Engineer: This site on a Burkholderiaceae ester cyclase mixes greasy and aromatic side chains with acidic groups and exposed loop backbone. How does a 68-residue minibinder cover such a surface without stranding polar groups away from water?

Target: MTASNEVEHAAARDTITRFYRAIEHADISLLRTAVTSDWQYLPGASGQPVGVEQMAPMLADLLHALPDMKITLLDALIHDTMVGVRAKVTGTQSGPLMGIPATSKPVDFAIHSFHELRDDCIAKTWHLEDWLGLFRQIGELPPGLANRPS

Starting binder: FSMQDVYELLKKVLTPEDDKEAKEIVKSGDLERFIKFIERIRSEALEKGKGNTVLRANFMLELAHALQ

The predicted pose of the binder on its target:
């Protein structure tokens, strides 16, 4: 690892940190500093890519549902222009979430992402959430889903 | 779980007109048609800035694909 690579990894970690703080607070101004202007967010296997403008209302609704939301970064693995991030989301559902009225229940669910960097900004994000675990925690799964191990 | 289970979760964000269509699709058992229906709901929600609906549709697509 050369000194140049150490500087590049530090910049990548700083970008990743700003990205997750932006998501955590629905801070679009901060988000724009962490992503490229053509950033593509790819949710799940079948999601269509979205950019910052389309993400803004999703983040606002999420923060409204979980106003005490914290995103804890558990691992960040950097290889060339790719960063793999293991994180978790915690909070209390005190607002409507995905069409479910407030339950006042705590949530703690995994989020996993891969980010592709360009010029020390995120150009593409592949993202998965443990939605099934989340719905189990707030008691909104039908019986056939509620008893399955995660 | 079944298409009916996914529909029960999805219906909370559907208009009455979309709900009618979703019921017909589920009754038919046509999973590919159901997936395309959820994709349309997501696309329209993105256009309208309905973030809660987009998030729900993303989850419903994951469940529907698991039925394949």
């Amino acid at each position: 690892m050369t000194a140049s690579n150490e500087v590049e990894h530090a910049a990548a970690r700083d970008t990743i940190t700003r990205f997750y703080r932006a998501i955590e607070h629905a801070d679009i101004s901060l988000l724009r500093t962490a992503v490229t202007s053509d950033w593509q967010y790819l949710p799940g296997a079948s999601g269509q890519p979205v950019g910052v403008e389309q993400m803004a209302p999703m983040l606002a609704d999420l923060l409204h549902a979980l106003p005490d939301m914290k995103i804890t970064l558990l691992d960040a693995l950097i290889h060339d222009t790719m960063v793999g991030v293991r994180a978790k989301v915690t909070g209390t559902q005190s607002g409507p979430l995905m069409g479910i009225p407030a339950t006042s229940k705590p949530v703690d669910f995994a989020i996993h992402s891969f980010h592709e960097l360009r010029d020390d900004c995120i150009a593409k994000t592949w993202h998965l959430e443990d939605w099934l675990g989340l719905f189990r925690q707030i008691g909104e799964l039908p019986p056939g889903l509620a008893n399955r191990p995660s | 779980f079944s298409m009916q289970d996914v529909y029960e979760l999805l219906k909370k964000v559907l208009t009455p007109e979309d709900d009618k269509e979703a019921k017909e699709i589920v009754k038919s058992g046509d999973l590919e048609r159901f997936i395309k229906f959820i994709e349309r709901i997501r696309s329209e929600a993105l256009e309208k800035g309905k973030g809660n609906t987009v998030l729900r549709a993303n989850f419903m697509l994951e469940l529907a694909h698991a039925l394949q």

Analyst: Each substitution probes that balance, and each mutant is compared with the best design so far. The structures and effects come from a model, so they are plausible predictions that remain unverified.

Engineer: What happens with Asn52Phe and Phe59Val together, in the binder's fourth helix?

Analyst: The mutant ranks far lower, with no reliable pose. Asn52 originally hydrogen-bonds to target Asp61 and the Met98 backbone, while Phe59 lies against target Met98, Trp131, Leu132 and Phe135. Polar and greasy contacts are disturbed at once, so neither substitution can be singled out.

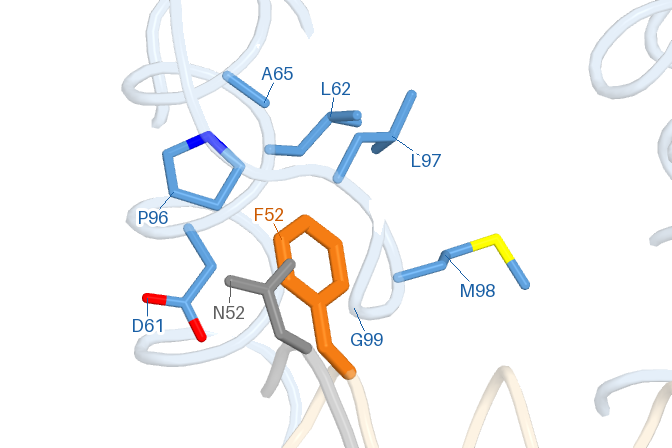
Asn52Phe near target Asp61, Leu97 and Met98, with the old side chain gray, the new one orange and target residues blue. Only one of the repeated predictions is pictured each time, with dashes for its possible hydrogen bonds; the text follows the consensus of the predictions, so the two can differ.

Engineer: And Phe59Leu alone?

Analyst: It ranks lower, again without a trustworthy pose. Leucine is still hydrophobic, but probably cannot match the ring's broad coverage of that target patch.

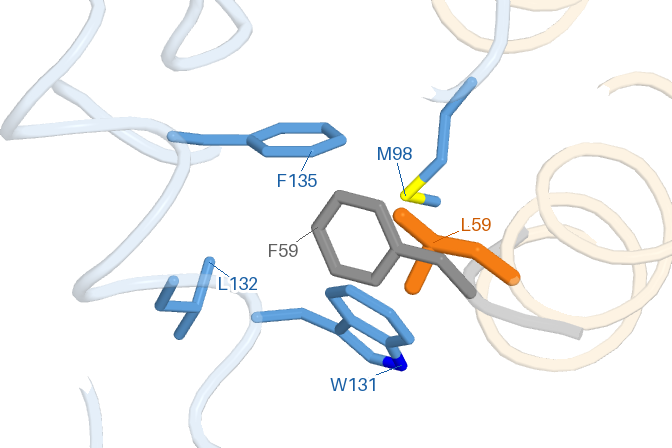
Phe59Leu beside target Met98, Trp131, Leu132 and Phe135.

Engineer: What about Leu55Tyr, a helical turn earlier?

Analyst: Tighter binding is predicted, making this the best design so far. Leucine touches target Met98 and Trp131. Tyrosine keeps Trp131, reaches Met58 and Leu62, and hydrogen-bonds to the Met58 backbone. A ring with a polar tip seems to suit a greasy recess containing an available backbone group.

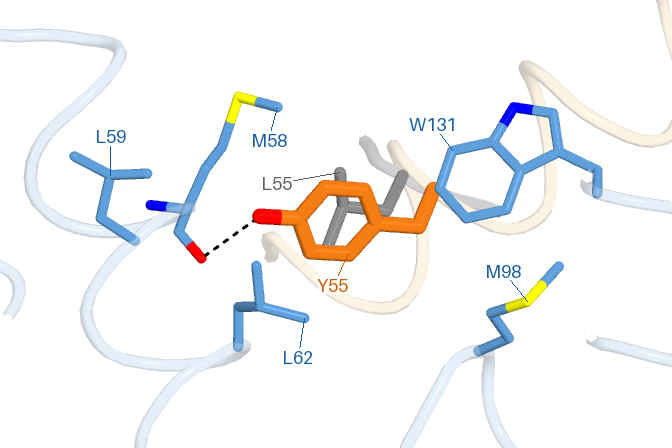
Leu55Tyr among target Met58, Leu62, Met98 and Trp131.

Engineer: With Tyr55 kept, how do Leu46Phe and Phe59Glu fare?

Analyst: They rank far lower, and the pose becomes uncertain. Leu46, in the third helix, normally rests on target Val50 and Gln54. Putting glutamate's charge into Phe59's oily surroundings is probably costly, though the pairing leaves each share unknown.

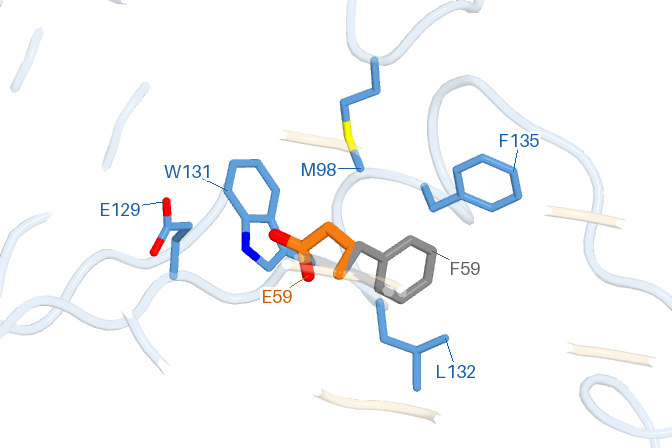
Phe59Glu, laid onto the earlier design's pose, near target Met98, Trp131 and Phe135.

Engineer: Lys50Arg, in the loop before the fourth helix?

Analyst: The ranking is essentially unchanged, so lysine stays. Both positive side chains only graze target Asp61.

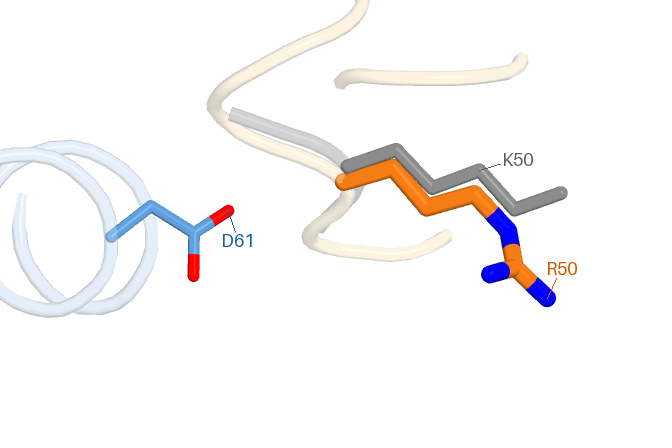
Lys50Arg near target Asp61.

Engineer: How does Asn52Leu do?

Analyst: Much weaker binding is predicted, and no dependable pose emerges. In the best design so far, Asn52 hydrogen-bonds to the backbone of target Pro96 and Met98. Leucine is similar in size but lacks the amide, which suggests this loop needs a polar partner.

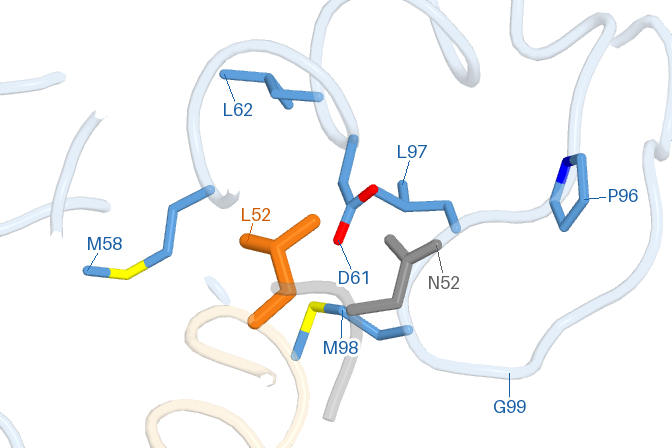
Asn52Leu near target Asp61, Pro96, Leu97 and Met98.

Engineer: And its neighbour, with Gly51Leu?

Analyst: That ranks far lower, with no settled placement. The backbone of Gly51 hydrogen-bonds to target Asp61. A bulky side chain may obstruct that close approach or strain the start of the helix.

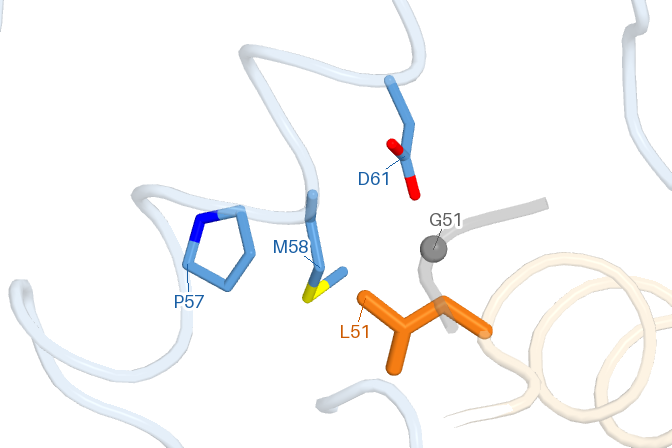
Gly51Leu beside target Pro57, Met58 and Asp61.

Engineer: What does Ser43Thr do in the third helix?

Analyst: It ranks about level and is not kept. Threonine turns a glancing contact with target Gln48 into a hydrogen bond, while binder Leu9 loses touch with target Phe135. An added hydrogen bond need not bring a net gain.

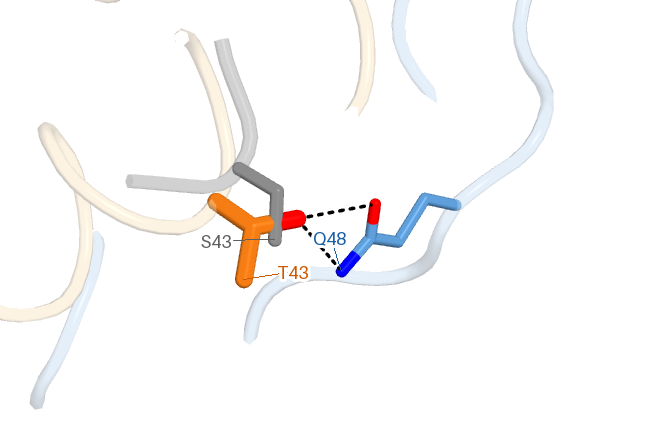
Ser43Thr beside target Gln48.

Engineer: How about Glu47Lys in the third helix with His65Phe in the fourth?

Analyst: This mutant ranks higher, and both substitutions carry forward. Position 47 has no lasting target contact either way. Histidine only brushes target Ala45 and Ser46, whereas phenylalanine settles against Ser46. That packing may help, but so might the charge reversal, and the two are not separated.

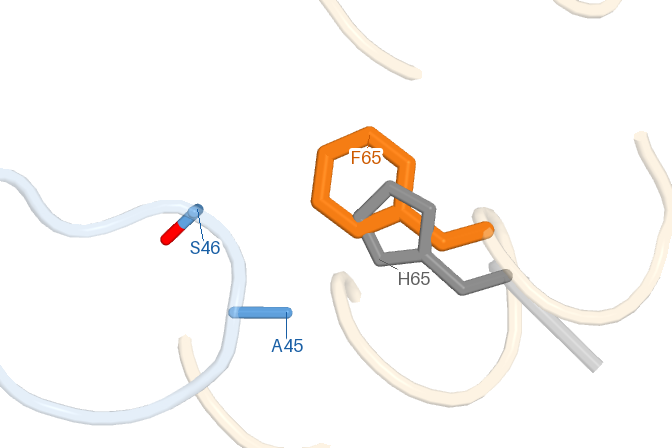
His65Phe beside target Ala45 and Ser46.

Engineer: Phe1Met, at the binder's amino terminus?

Analyst: Predicted binding hardly moves, so phenylalanine remains. Either side chain rests against target Leu145.

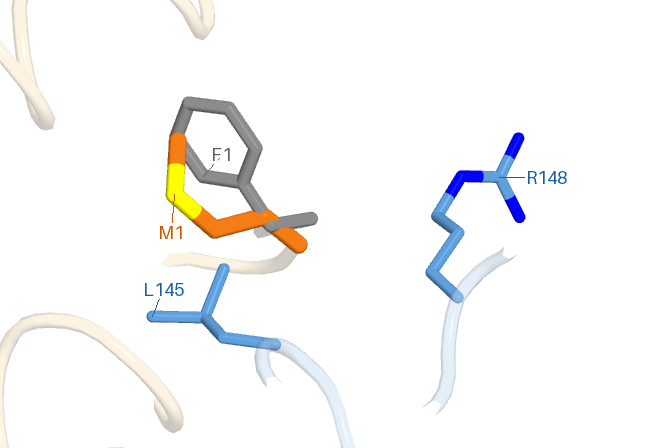
Phe1Met near target Leu145 and Arg148.

Engineer: What does Phe59Val do on its own?

Analyst: It ranks far lower. Valine still touches target Met98, Trp131 and Phe135 but loses Leu132, and a new salt bridge from binder Arg56 to target Glu140 does not compensate. The short, branched side chain probably underfills the space, and it also suits helices poorly.

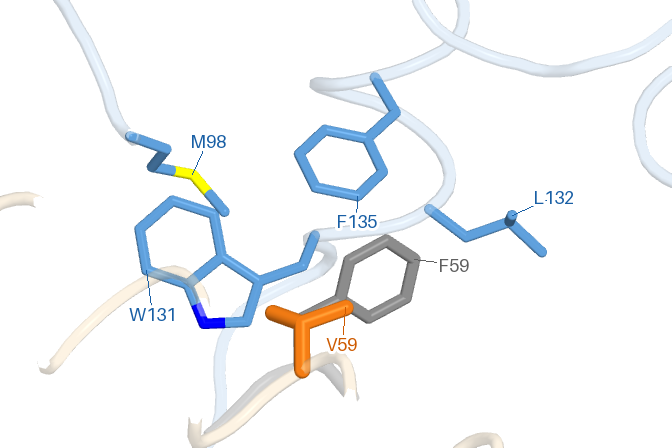
Phe59Val among target Met98, Trp131, Leu132 and Phe135.

Engineer: And Val13Ile in the first helix with Arg42Gln in the third?

Analyst: The pair ranks much the same and is set aside. Valine skims target Met98 and Gly99, while isoleucine makes no consistent contact. Arginine and glutamine both merely brush the target loop around Ser46 and Gln48, so little seems to be at stake.

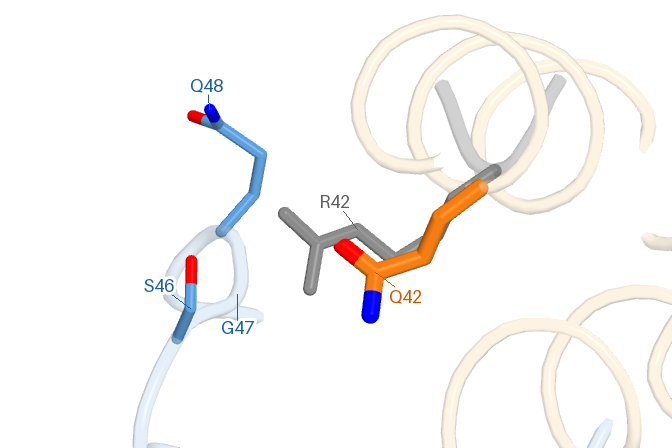
Arg42Gln near target Ser46, Gly47 and Gln48.

Engineer: What of Val54Thr, in the fourth helix?

Analyst: It is predicted to bind more weakly. Both residues lie against target Met58 and have nearly the same shape. The likely cost is replacing a methyl with a hydroxyl beside a greasy partner.

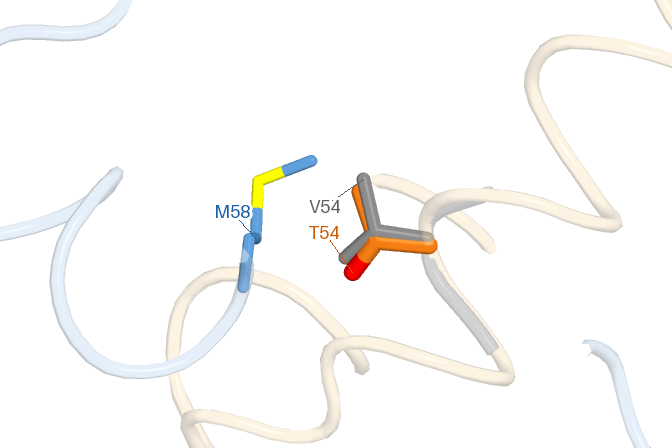
Val54Thr against target Met58.

Engineer: And Arg56Met, in the same helix?

Analyst: The mutant ranks far higher and becomes the best design so far. Methionine gives up arginine's hydrogen bond to the target Met98 backbone but keeps the packing on Met98 and Phe135. Binder Lys12 gains contact with target Gly99 and Ile100, and binder Asp5 with target Leu145, though binder Asn52 loses its bond to target Pro96. Removing a charge from this hydrophobic patch plausibly outweighs the lost bonds.

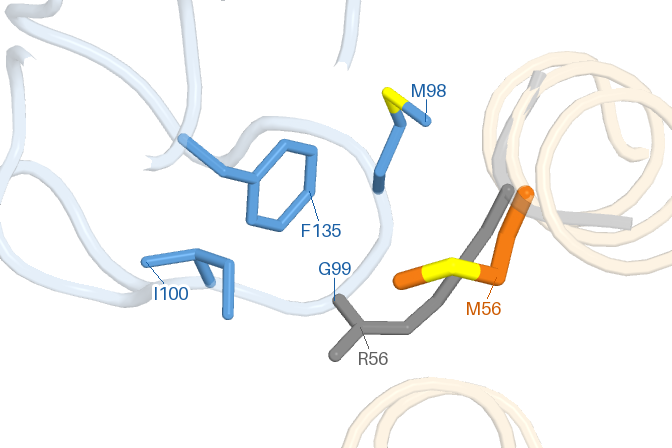
Arg56Met near target Met98, Gly99, Ile100 and Phe135.

Engineer: With Met56 in place, what about Tyr55His?

Analyst: It ranks about the same, and tyrosine stays. Histidine loses target Leu62 but retains Met58, Met98, Trp131 and the hydrogen bond to the Met58 backbone. A ring that can donate that bond appears sufficient.

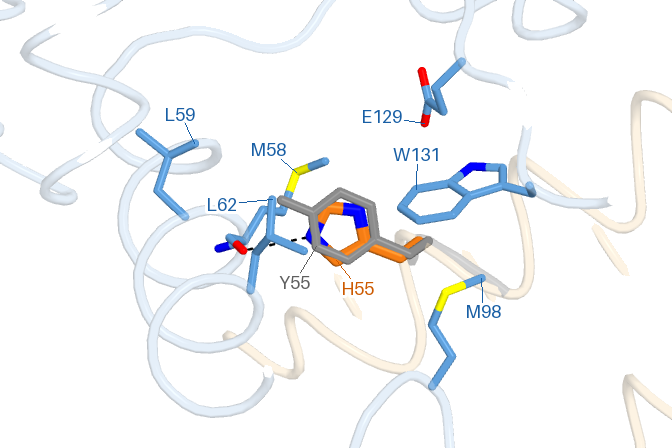
Tyr55His among target Met58, Leu62, Met98 and Trp131.

Engineer: How do Phe59Ser and Phe65Tyr fare together?

Analyst: They rank lower. Serine keeps only Trp131 from the target's hydrophobic patch, and tyrosine loosens the contact with target Ala45. Either could contribute, and the contacts do not explain why the drop is milder than with valine at 59.

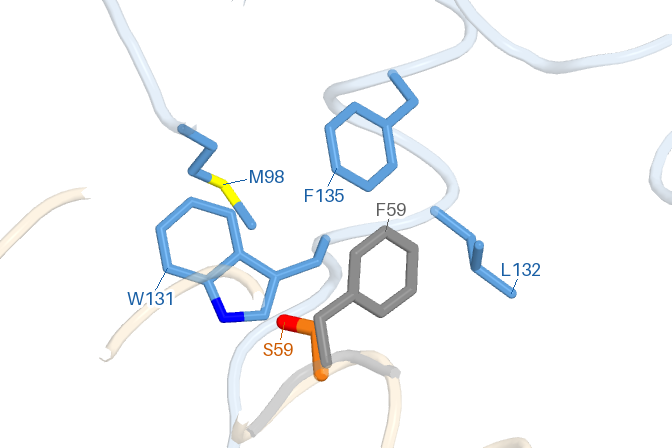
Phe59Ser near target Met98, Trp131, Leu132 and Phe135.

Engineer: And Phe1Ser?

Analyst: No real change in binding is predicted, and it is not adopted. Serine loses the contact with target Leu145, which suggests this terminal packing contributes little.

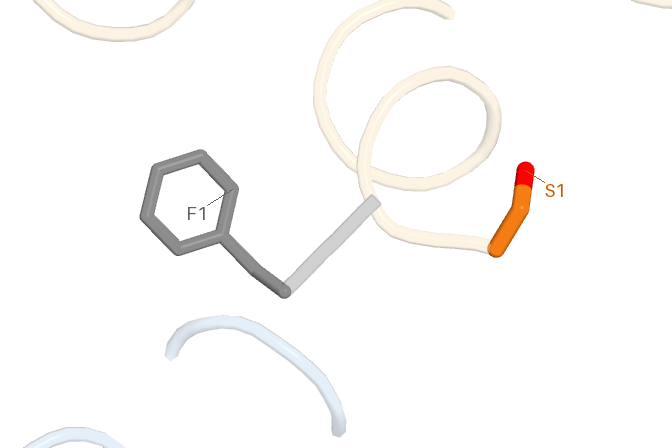
Phe1Ser, with the old binder laid onto the new pose and no target residue close enough to be drawn.

Engineer: Which design comes out on top overall?

Analyst: The one carrying Glu47Lys, Leu55Tyr, Arg56Met and His65Phe. It ranks far higher than the start, and its interface is modelled with confidence.

Final binder: FSMQDVYELLKKVLTPEDDKEAKEIVKSGDLERFIKFIERIRSEALKKGKGNTVYMANFMLELAFALQ

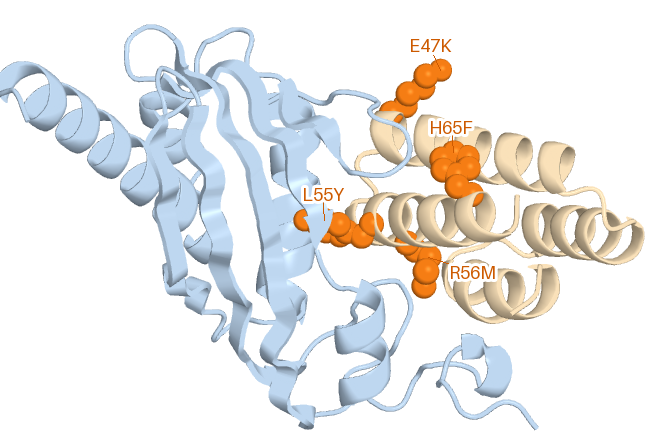
The whole final complex, with the target pale blue, the binder pale orange and side chains that differ from the start as orange spheres.

Engineer: So what does this target want from a binder?

Analyst: The predictions favor an interface carried by the binder's fourth helix. At its start, they favor Gly51 close to target Asp61 and the Asn52 amide against the target Met98 backbone. Position 54 prefers a nonpolar side chain against target Met58, and 55 a ring that hydrogen-bonds to that residue's backbone. Uncharged Met56 and aromatic Phe59 cover the target patch around Met98 and Phe135, with Phe59 also reaching Trp131 and Leu132. Lys47 and Phe65 are supported only as a pair, while positions 1, 43 and 50 tolerate the alternatives tried.

The predictions argue against bulk at 51, a hydrophobic replacement at 52, a hydroxyl at 54, arginine's charge at 56 and giving up the ring at 59.